# Minibinder design against a cyanobacterial pentapeptide repeat protein

The target was a pentapeptide repeat-containing protein from Cyanobacteriota.

Target sequence: MNVATLLQLYKAGKRDFSNVDLSGFNLAGVKLSRINLIRANLAHTVLKGSDLSGGFFIWANLSKADLSGAILIATDFSAANLQGANLAYSKLNEAVLTGSWLQKANLNHADLQGAIVAGANLVEANLRKADLRGTNFYGANLSKADLSEANMAHANLRGANLTGAIMPRQVTRAEKIKGDVPKIEVFKY

Starting binder sequence: MSNKTKEEREDKVTELLIKIKKQGKPLNPDKLADVFKELKKYEKDPEKVIEILDEIIEVLEEIAK

Here is the predicted structure of the unmutated complex.
């Protein structure tokens, strides 16, 4: 299968591309929402800026794929291999990453609000400046992960391994004294 | 031979995950996470993988009820 055939079939309404080998393909910027790529080989695939929202990547191999800036809202990556993948600036809101491999993945600036990352392996992952509000890391391995400047409000870290992780800085007392600034009209920053 | 191979069990897991997502039901992340961790731990042990996949199926079937 080649890129042109994939896109023609998708535009014709085909959604089931399970077990397909797309390794090393350039799919930057494609709109493939709700696509079924279960067990697909997407190793080294370029998916930069693509829309894969609501898709299924269960058991897929995405090792070293470039997903930077991708829209991955509510996408299912259960048991997927994302080792060394670039997910920087991606939107992973409400995505399911349960039991996935994310070692050395780049999640810099990624939006993981409400994502389920339970039992995932995030050893040495880059989570700098990630939005992790309400993210479920139950039982995840975050050892040596870089969480600098991440927003972890309401994240579930129960059972997570944080050995050697670089943790985000806490809000200072001076910031608390400013009160409830969320009212936009209070400041014109 | 066996009516259930590893791939048939993985297909069943996949069907159940899709069903639960379409139902909008909350996953139980604690138990599901534990069984997926075991699956990764024993991924090169074919007999153990089958046992763990069956356990995952049981967990997912309960969620999907």
């Amino acid at each position: 299968m080649n890129v042109a055939t994939l896109l023609q079939l998708y535009k014709a309404g085909k959604r089931d591309f399970s077990n397909v080998d797309l390794s090393g393909f350039n799919l930057a910027g494609v709109k493939l929402s709700r696509i079924n790529l279960i067990r697909a080989n997407l190793a080294h695939t370029v998916l930069k800026g693509s829309d894969l929202s609501g898709g299924f990547f269960i058991w897929a191999n995405l090792s070293k794929a470039d997903l930077s800036g991708a829209i991955l809202i509510a996408t299912d990556f259960s048991a997927a291999n994302l080792q060394g993948a670039n997910l920087a600036y991606s939107k992973l809101n409400e995505a399911v990453l349960t039991g996935s491999w994310l070692q050395k993945a780049n999640l810099n600036h990624a939006d993981l609000q409400g994502a389920i990352v339970a039992g995932a392996n995030l050893v040495e992952a880059n989570l700098r400046k990630a939005d992790l509000r309400g993210t479920n890391f139950y039982g995840a391995n975050l050892s040596k992960a870089d969480l600098s400047e991440a927003n972890m409000a309401h994240a579930n870290l129960r059972g997570a391994n944080l050995t050697g992780a670089i943790m985000p800085r806490q809000v200072t007392r001076a910031e608390k004294i400013k009160g409830d600034v969320p009212k936009i009209e209070v400041f014109k920053y | 031979m066996s009516n259930k191979t590893k791939e048939e069990r993985e297909d069943k897991v996949t069907e159940l995950l899709i069903k639960i997502k379409k139902q909008g039901k909350p996953l139980n992340p604690d138990k599901l996470a534990d069984v997926f961790k075991e699956l990764k731990k024993y991924e090169k042990d074919p007999e153990k993988v089958i046992e763990i996949l069956d356990e995952i199926i049981e967990v997912l079937e309960e969620i999907a009820k």

All structures and outcomes described here were computed with a structural model, so they are plausible predictions that no measurement has confirmed.

## The binder's first helix

The first candidate changed K to A at position 21 of the binder. The starting design had no reliable placement on the target, so the lysine had no identifiable partners. The candidate was predicted to bind worse. Its placement was also uncertain, which left no contacts to explain the loss.

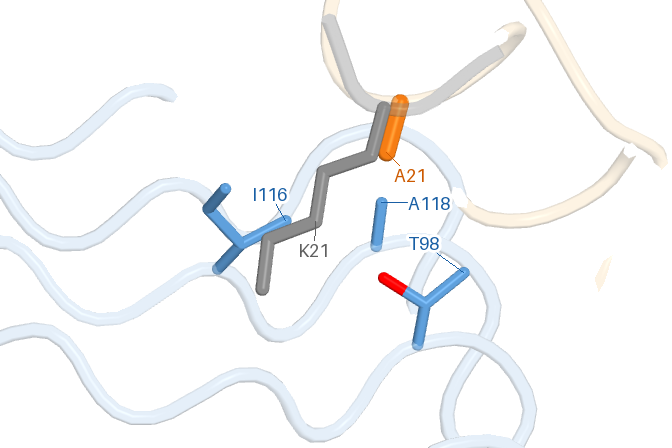
K to A at binder position 21, with the old binder overlaid on the new pose, the old side chain in gray, the new one in orange, and target T98, I116 and A118 in blue. Only one of the repeated predictions is pictured each time, with dashes for its possible hydrogen bonds; the text follows the consensus of the predictions, so the two can differ.

One helical turn earlier, the next candidate changed L to A at position 17, whose contacts were likewise unknown. It too was predicted to bind worse than the starting design, and it settled into no clear orientation. Alanine offers much less hydrophobic surface than leucine, which may have mattered for binding or for the binder's own fold.

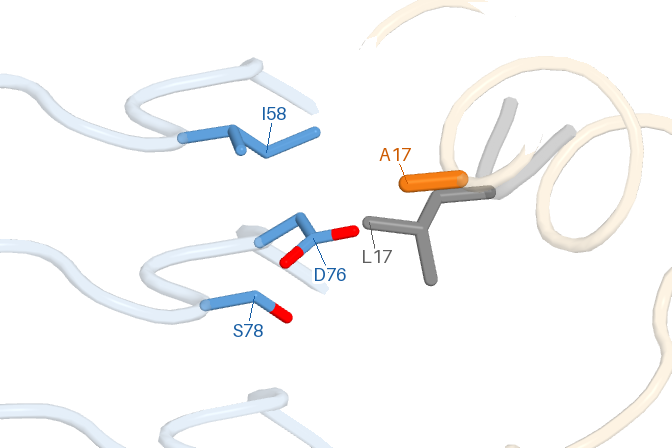
L to A at binder position 17, with target I58, D76 and S78.

Another candidate changed T to Y at position 14 of the starting design, replacing a small polar residue with no assigned partner. Predicted binding was worse. The binder still could not be positioned with confidence, so the role of the added ring remained unclear.

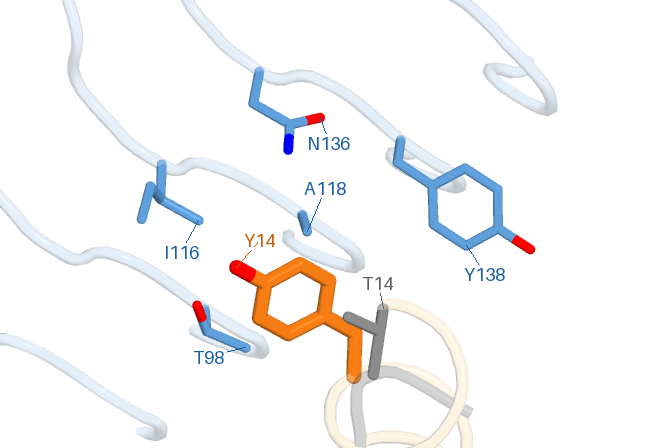
T to Y at binder position 14, with the old binder overlaid on the new pose beside target T98, I116, A118, N136 and Y138.

The substitution of E to F at position 10 exchanged an acidic residue, again without known contacts, for an aromatic one. This candidate was also predicted to bind worse. No dependable complex emerged to show why, and the starting sequence remained the best design so far.

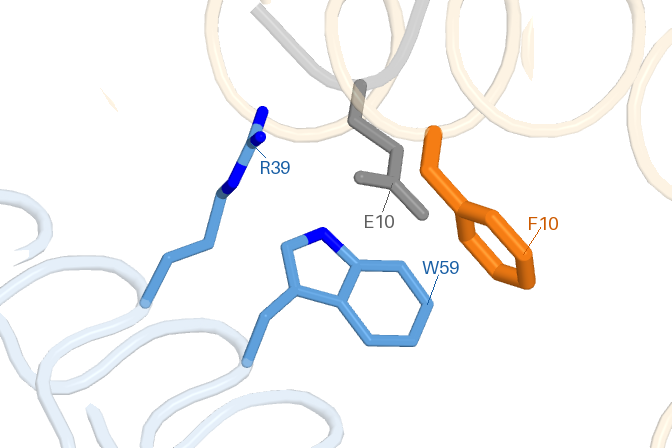
E to F at binder position 10, with target R39 and W59.

## The binder's second helix

In the second helix, a candidate changed K to T at position 40, where the lysine had no established contacts. It was predicted to bind better and became the best design so far. The binder now took up a defined position, with its T40 resting against target W101 and N121. A short, uncharged side chain may have suited this spot beside the tryptophan ring better than a long, positively charged one.

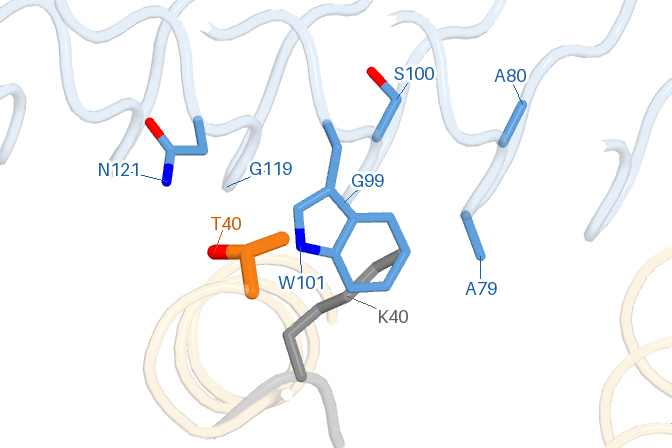
K to T at binder position 40, with target residues including G99, S100, W101 and N121.

With T40 retained, the next candidate changed A to G at position 33, where the alanine lay against target A118 and Y138. The result was predicted to bind far better, and G33 was carried forward. The glycine only grazed target A118, G119 and Y138, but new contacts appeared elsewhere. Binder D34 met target Y138, binder L27 met target I116, and binder E7 formed a backbone hydrogen bond with target R39. Glycine usually costs a helix some stability, but removing the methyl group here probably let the binder sit closer to the target and brought other residues within reach.

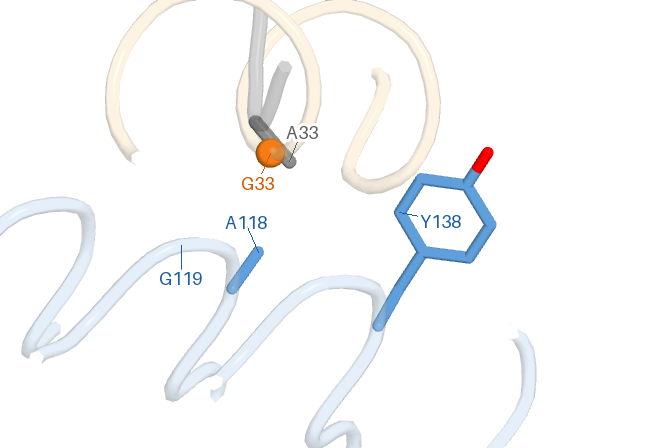
A to G at binder position 33, with target A118, G119 and Y138.

On that background came D to E at position 30, whose aspartate touched target Y138. This candidate was predicted to bind better, making the binder with E30, G33 and T40 the best design so far. The glutamate kept the contact with target Y138 and added a salt bridge to target R158. Since the charge was unchanged, the likely advantage was length: an extra methylene group let the carboxylate reach the arginine.

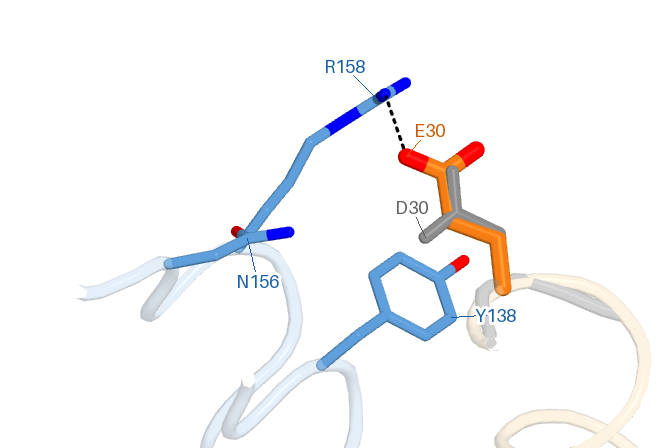
D to E at binder position 30, with target Y138, N156 and R158.

## The surfaces around target W59 and W101

Back in the first helix, a candidate changed T to A at position 14. The threonine sat against target I38 and I58 and formed a hydrogen bond with target W59. Compared with the best design so far, the candidate was predicted to bind worse, and it was set aside. Alanine still touched both isoleucines but had no hydroxyl to offer the tryptophan, and the missing hydrogen bond was the likely cost.

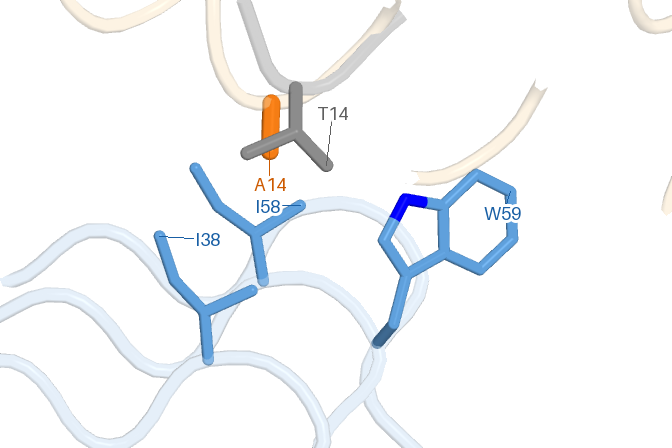
T to A at binder position 14, with target I38, I58 and W59.

In the third helix, L to H at position 53 replaced a leucine that leaned on target W59. Binding was predicted to be far worse, so the leucine stayed. Histidine touched the same tryptophan, and the contacts alone did not explain the drop. One possibility was that a polar ring fitted poorly where leucine had provided a hydrophobic surface for both the target and the binder's neighboring helices.

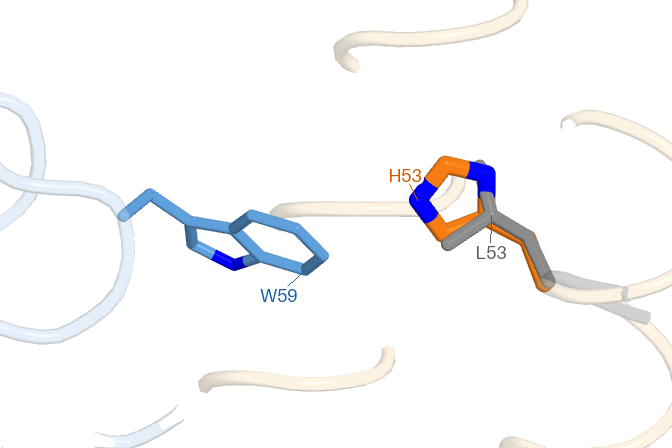
L to H at binder position 53, with target W59.

The next candidate changed E to Y at position 10. The glutamate lay against target R39 and W59, making a salt bridge with the former and a backbone hydrogen bond with the latter. The tyrosine version was predicted to bind far worse and was dropped. It no longer had a reliable placement on the target. Losing the charge pair while adding a bulky ring may have removed an anchor for the first helix.

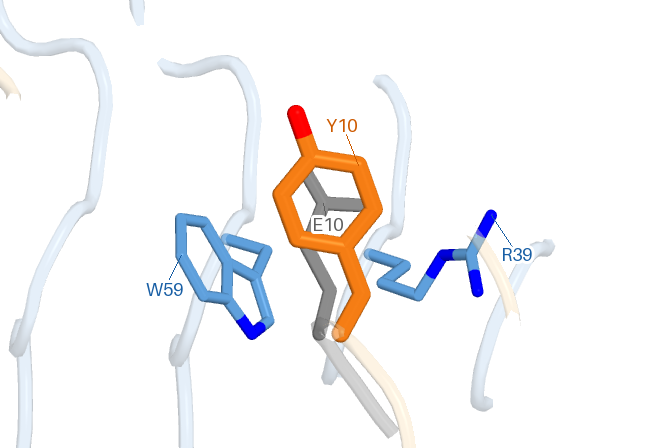
E to Y at binder position 10, with target R39 and W59.

A further candidate changed T to W at position 14, again replacing the threonine that contacted target I38, I58 and W59. It was predicted to bind far worse and was not kept. The new tryptophan spread across target I38, R39, I58 and W59, but without the threonine's hydrogen bond. Binder I18 gained contact with target I38, as did binder K37 with target G139. Meanwhile, target R39 lost its backbone hydrogen bond with binder E7 and its close packing with binder E10, and binder P29 came away from target I116. The large ring probably shifted the binder out of a better fit, even though it touched more of the target itself.

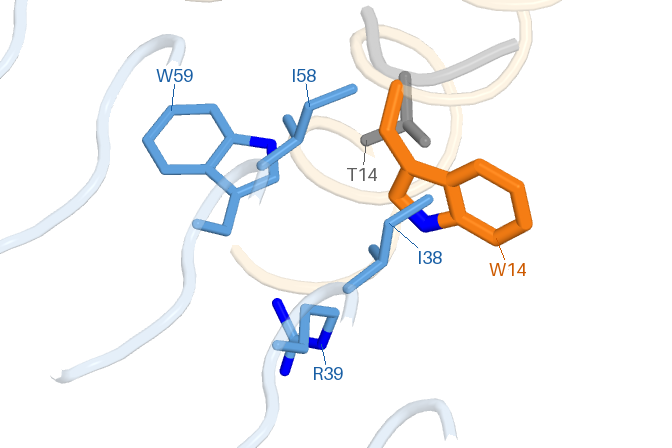
T to W at binder position 14, with target I38, R39, I58 and W59.

The following candidate combined T to A at position 14 with T to Q at position 40. Binder T14 had its contacts with target I38, I58 and W59, while binder T40 rested on target G99, W101 and N121. Together, the substitutions gave a binder that was predicted to bind better, and both entered the best design so far.

Binder A14 stayed against the two target isoleucines. Binder Q40 remained on target W101 and formed hydrogen bonds to the backbone of target G99 and S100. Nearby, binder F36 reached target A79, binder K37 traded contact with target G119 for a hydrogen bond to the backbone of target G139, and binder L39 left target W101. Because A14 alone had been unfavorable on the same background, the gain probably came from glutamine, whose longer side chain could bring an amide to the target's backbone. Q40 was never tried alone, however, so the two substitutions may also have cooperated.

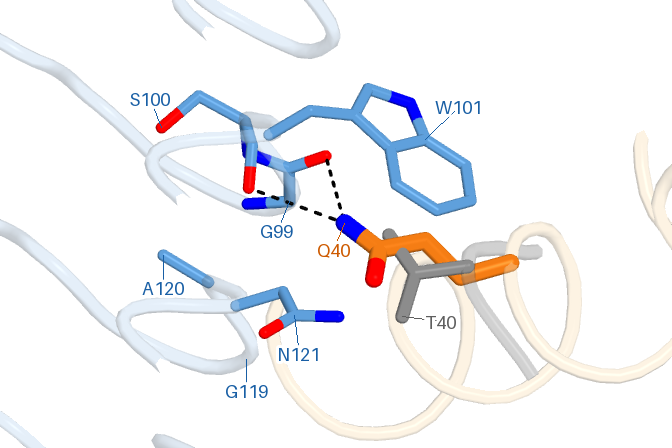
T to Q at binder position 40, with target G99, S100, W101, G119, A120 and N121.

## Target R39 and the edges of the interface

The next candidate paired E to Y at position 7 with I to Y at position 18. Binder E7 touched target R39 and shared a backbone hydrogen bond with it, and binder I18 lay against target F56. This pair was predicted to bind far worse, and neither substitution was retained. Binder Y7 still touched target R39 but formed its hydrogen bond with target N19 instead, while binder Y18 stayed on target F56. Farther away, binder L27 and P29 lost their contacts with target V96 and I116, respectively. The added bulk or the lost negative charge may have displaced the binder, but the effects of the two tyrosines could not be separated.

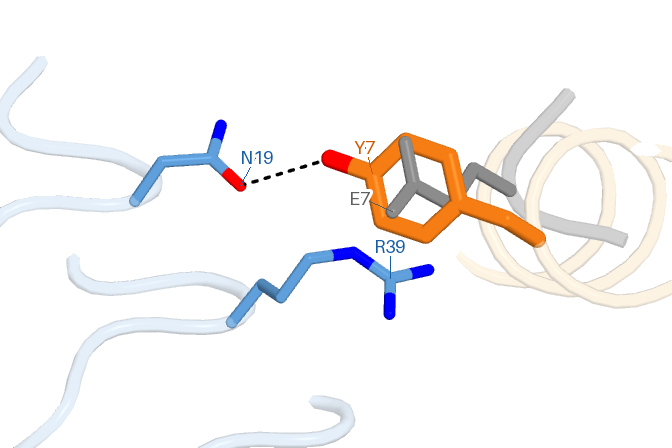
E to Y at binder position 7, with target N19 and R39.

Another candidate joined E to M at position 10 with V to A at position 49. Binder E10 made the salt bridge to target R39 and contacted target W59, whereas V49, in the binder's third helix, had no lasting contact with the target. Predicted binding was worse, leaving the best design so far unchanged. Methionine lay against both target residues and preserved the backbone hydrogen bond with W59, but it could not form a salt bridge. Binder F36 gained contact with target W59, while binder L27 and P29 again parted from target V96 and I116. A preference for negative charge at position 10 would fit this result and those for phenylalanine and tyrosine, although A49 may have contributed.

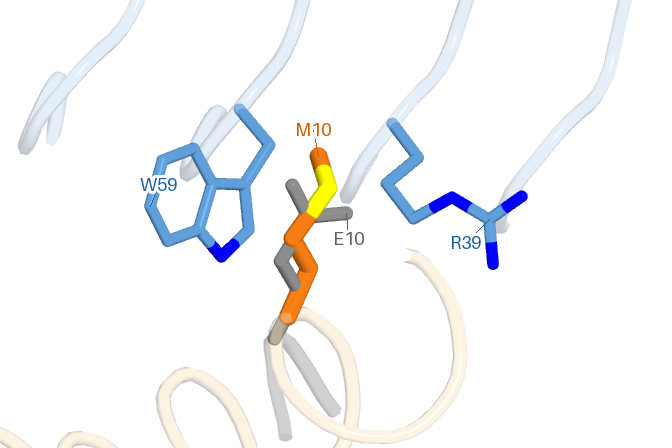
E to M at binder position 10, with target R39 and W59.

The substitution of P to K at position 26, in the loop after the binder's first helix, was also tried with V to A at position 49. Neither original residue touched the target consistently. The candidate was predicted to bind worse and was set aside. The new residues found no stable partners either, although binder K37 gained contact with target G119 and binder V13 lost contact with target W59. The effect was probably indirect, through a looser loop without proline or poorer internal packing without valine, and could not be assigned to either substitution.

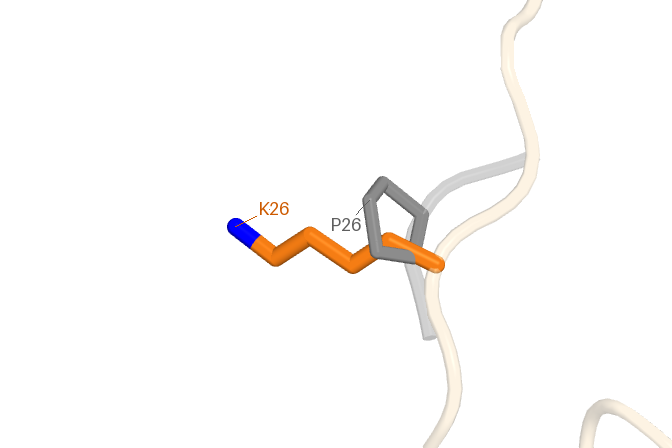
P to K at binder position 26, with no target residue near enough to be drawn.

## The interface as a whole

The best design overall carried T to A at position 14, D to E at position 30, A to G at position 33 and K to Q at position 40. It was predicted to bind far better than the starting design, and its interface was modelled with confidence.

Final binder sequence: MSNKTKEEREDKVAELLIKIKKQGKPLNPEKLGDVFKELQKYEKDPEKVIEILDEIIEVLEEIAK

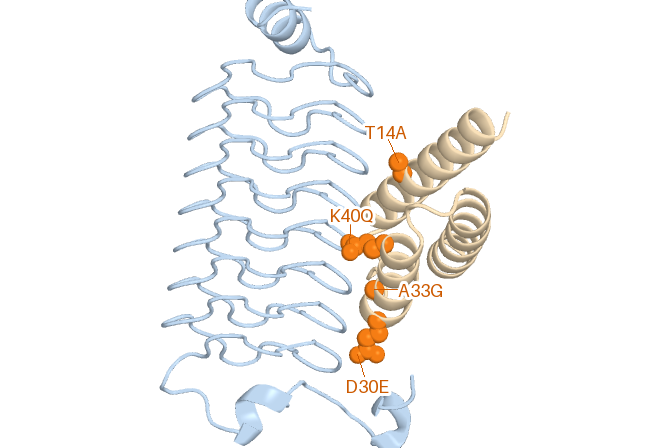
The whole final complex, with the target in pale blue, the binder in pale orange and the side chains that differ from the start as orange spheres.

Around target R39 and W59, the predictions favored acidic residues next to a hydrophobic patch. Binder E10 and D11 formed salt bridges with target R39, with binder E7 alongside. Binder V13, L39 and L53 covered target W59, while binder A14, L17, I18 and K21 lined the surface formed by target I38, F56 and I58. Position 14 suited a small side chain: threonine did better in the direct comparison, and alanine was accommodated together with Q40.

Along the binder's second helix, the predictions favored glycine at position 33 for a close approach, an acid at position 30 long enough to reach target R158, and an uncharged polar residue at position 40, ideally one able to bond to the backbone of target G99 and S100. Binder L27, P29 and F36 supplied hydrophobic contacts with target V96, I116 and A79, respectively.

The predictions disfavored aromatic rings at binder positions 10 and 14, histidine at position 53, and the pair of tyrosines at positions 7 and 18. With less certainty about the cause, they also argued against trimming binder L17 or K21 to alanine, and against combining A49 with either M10 or K26.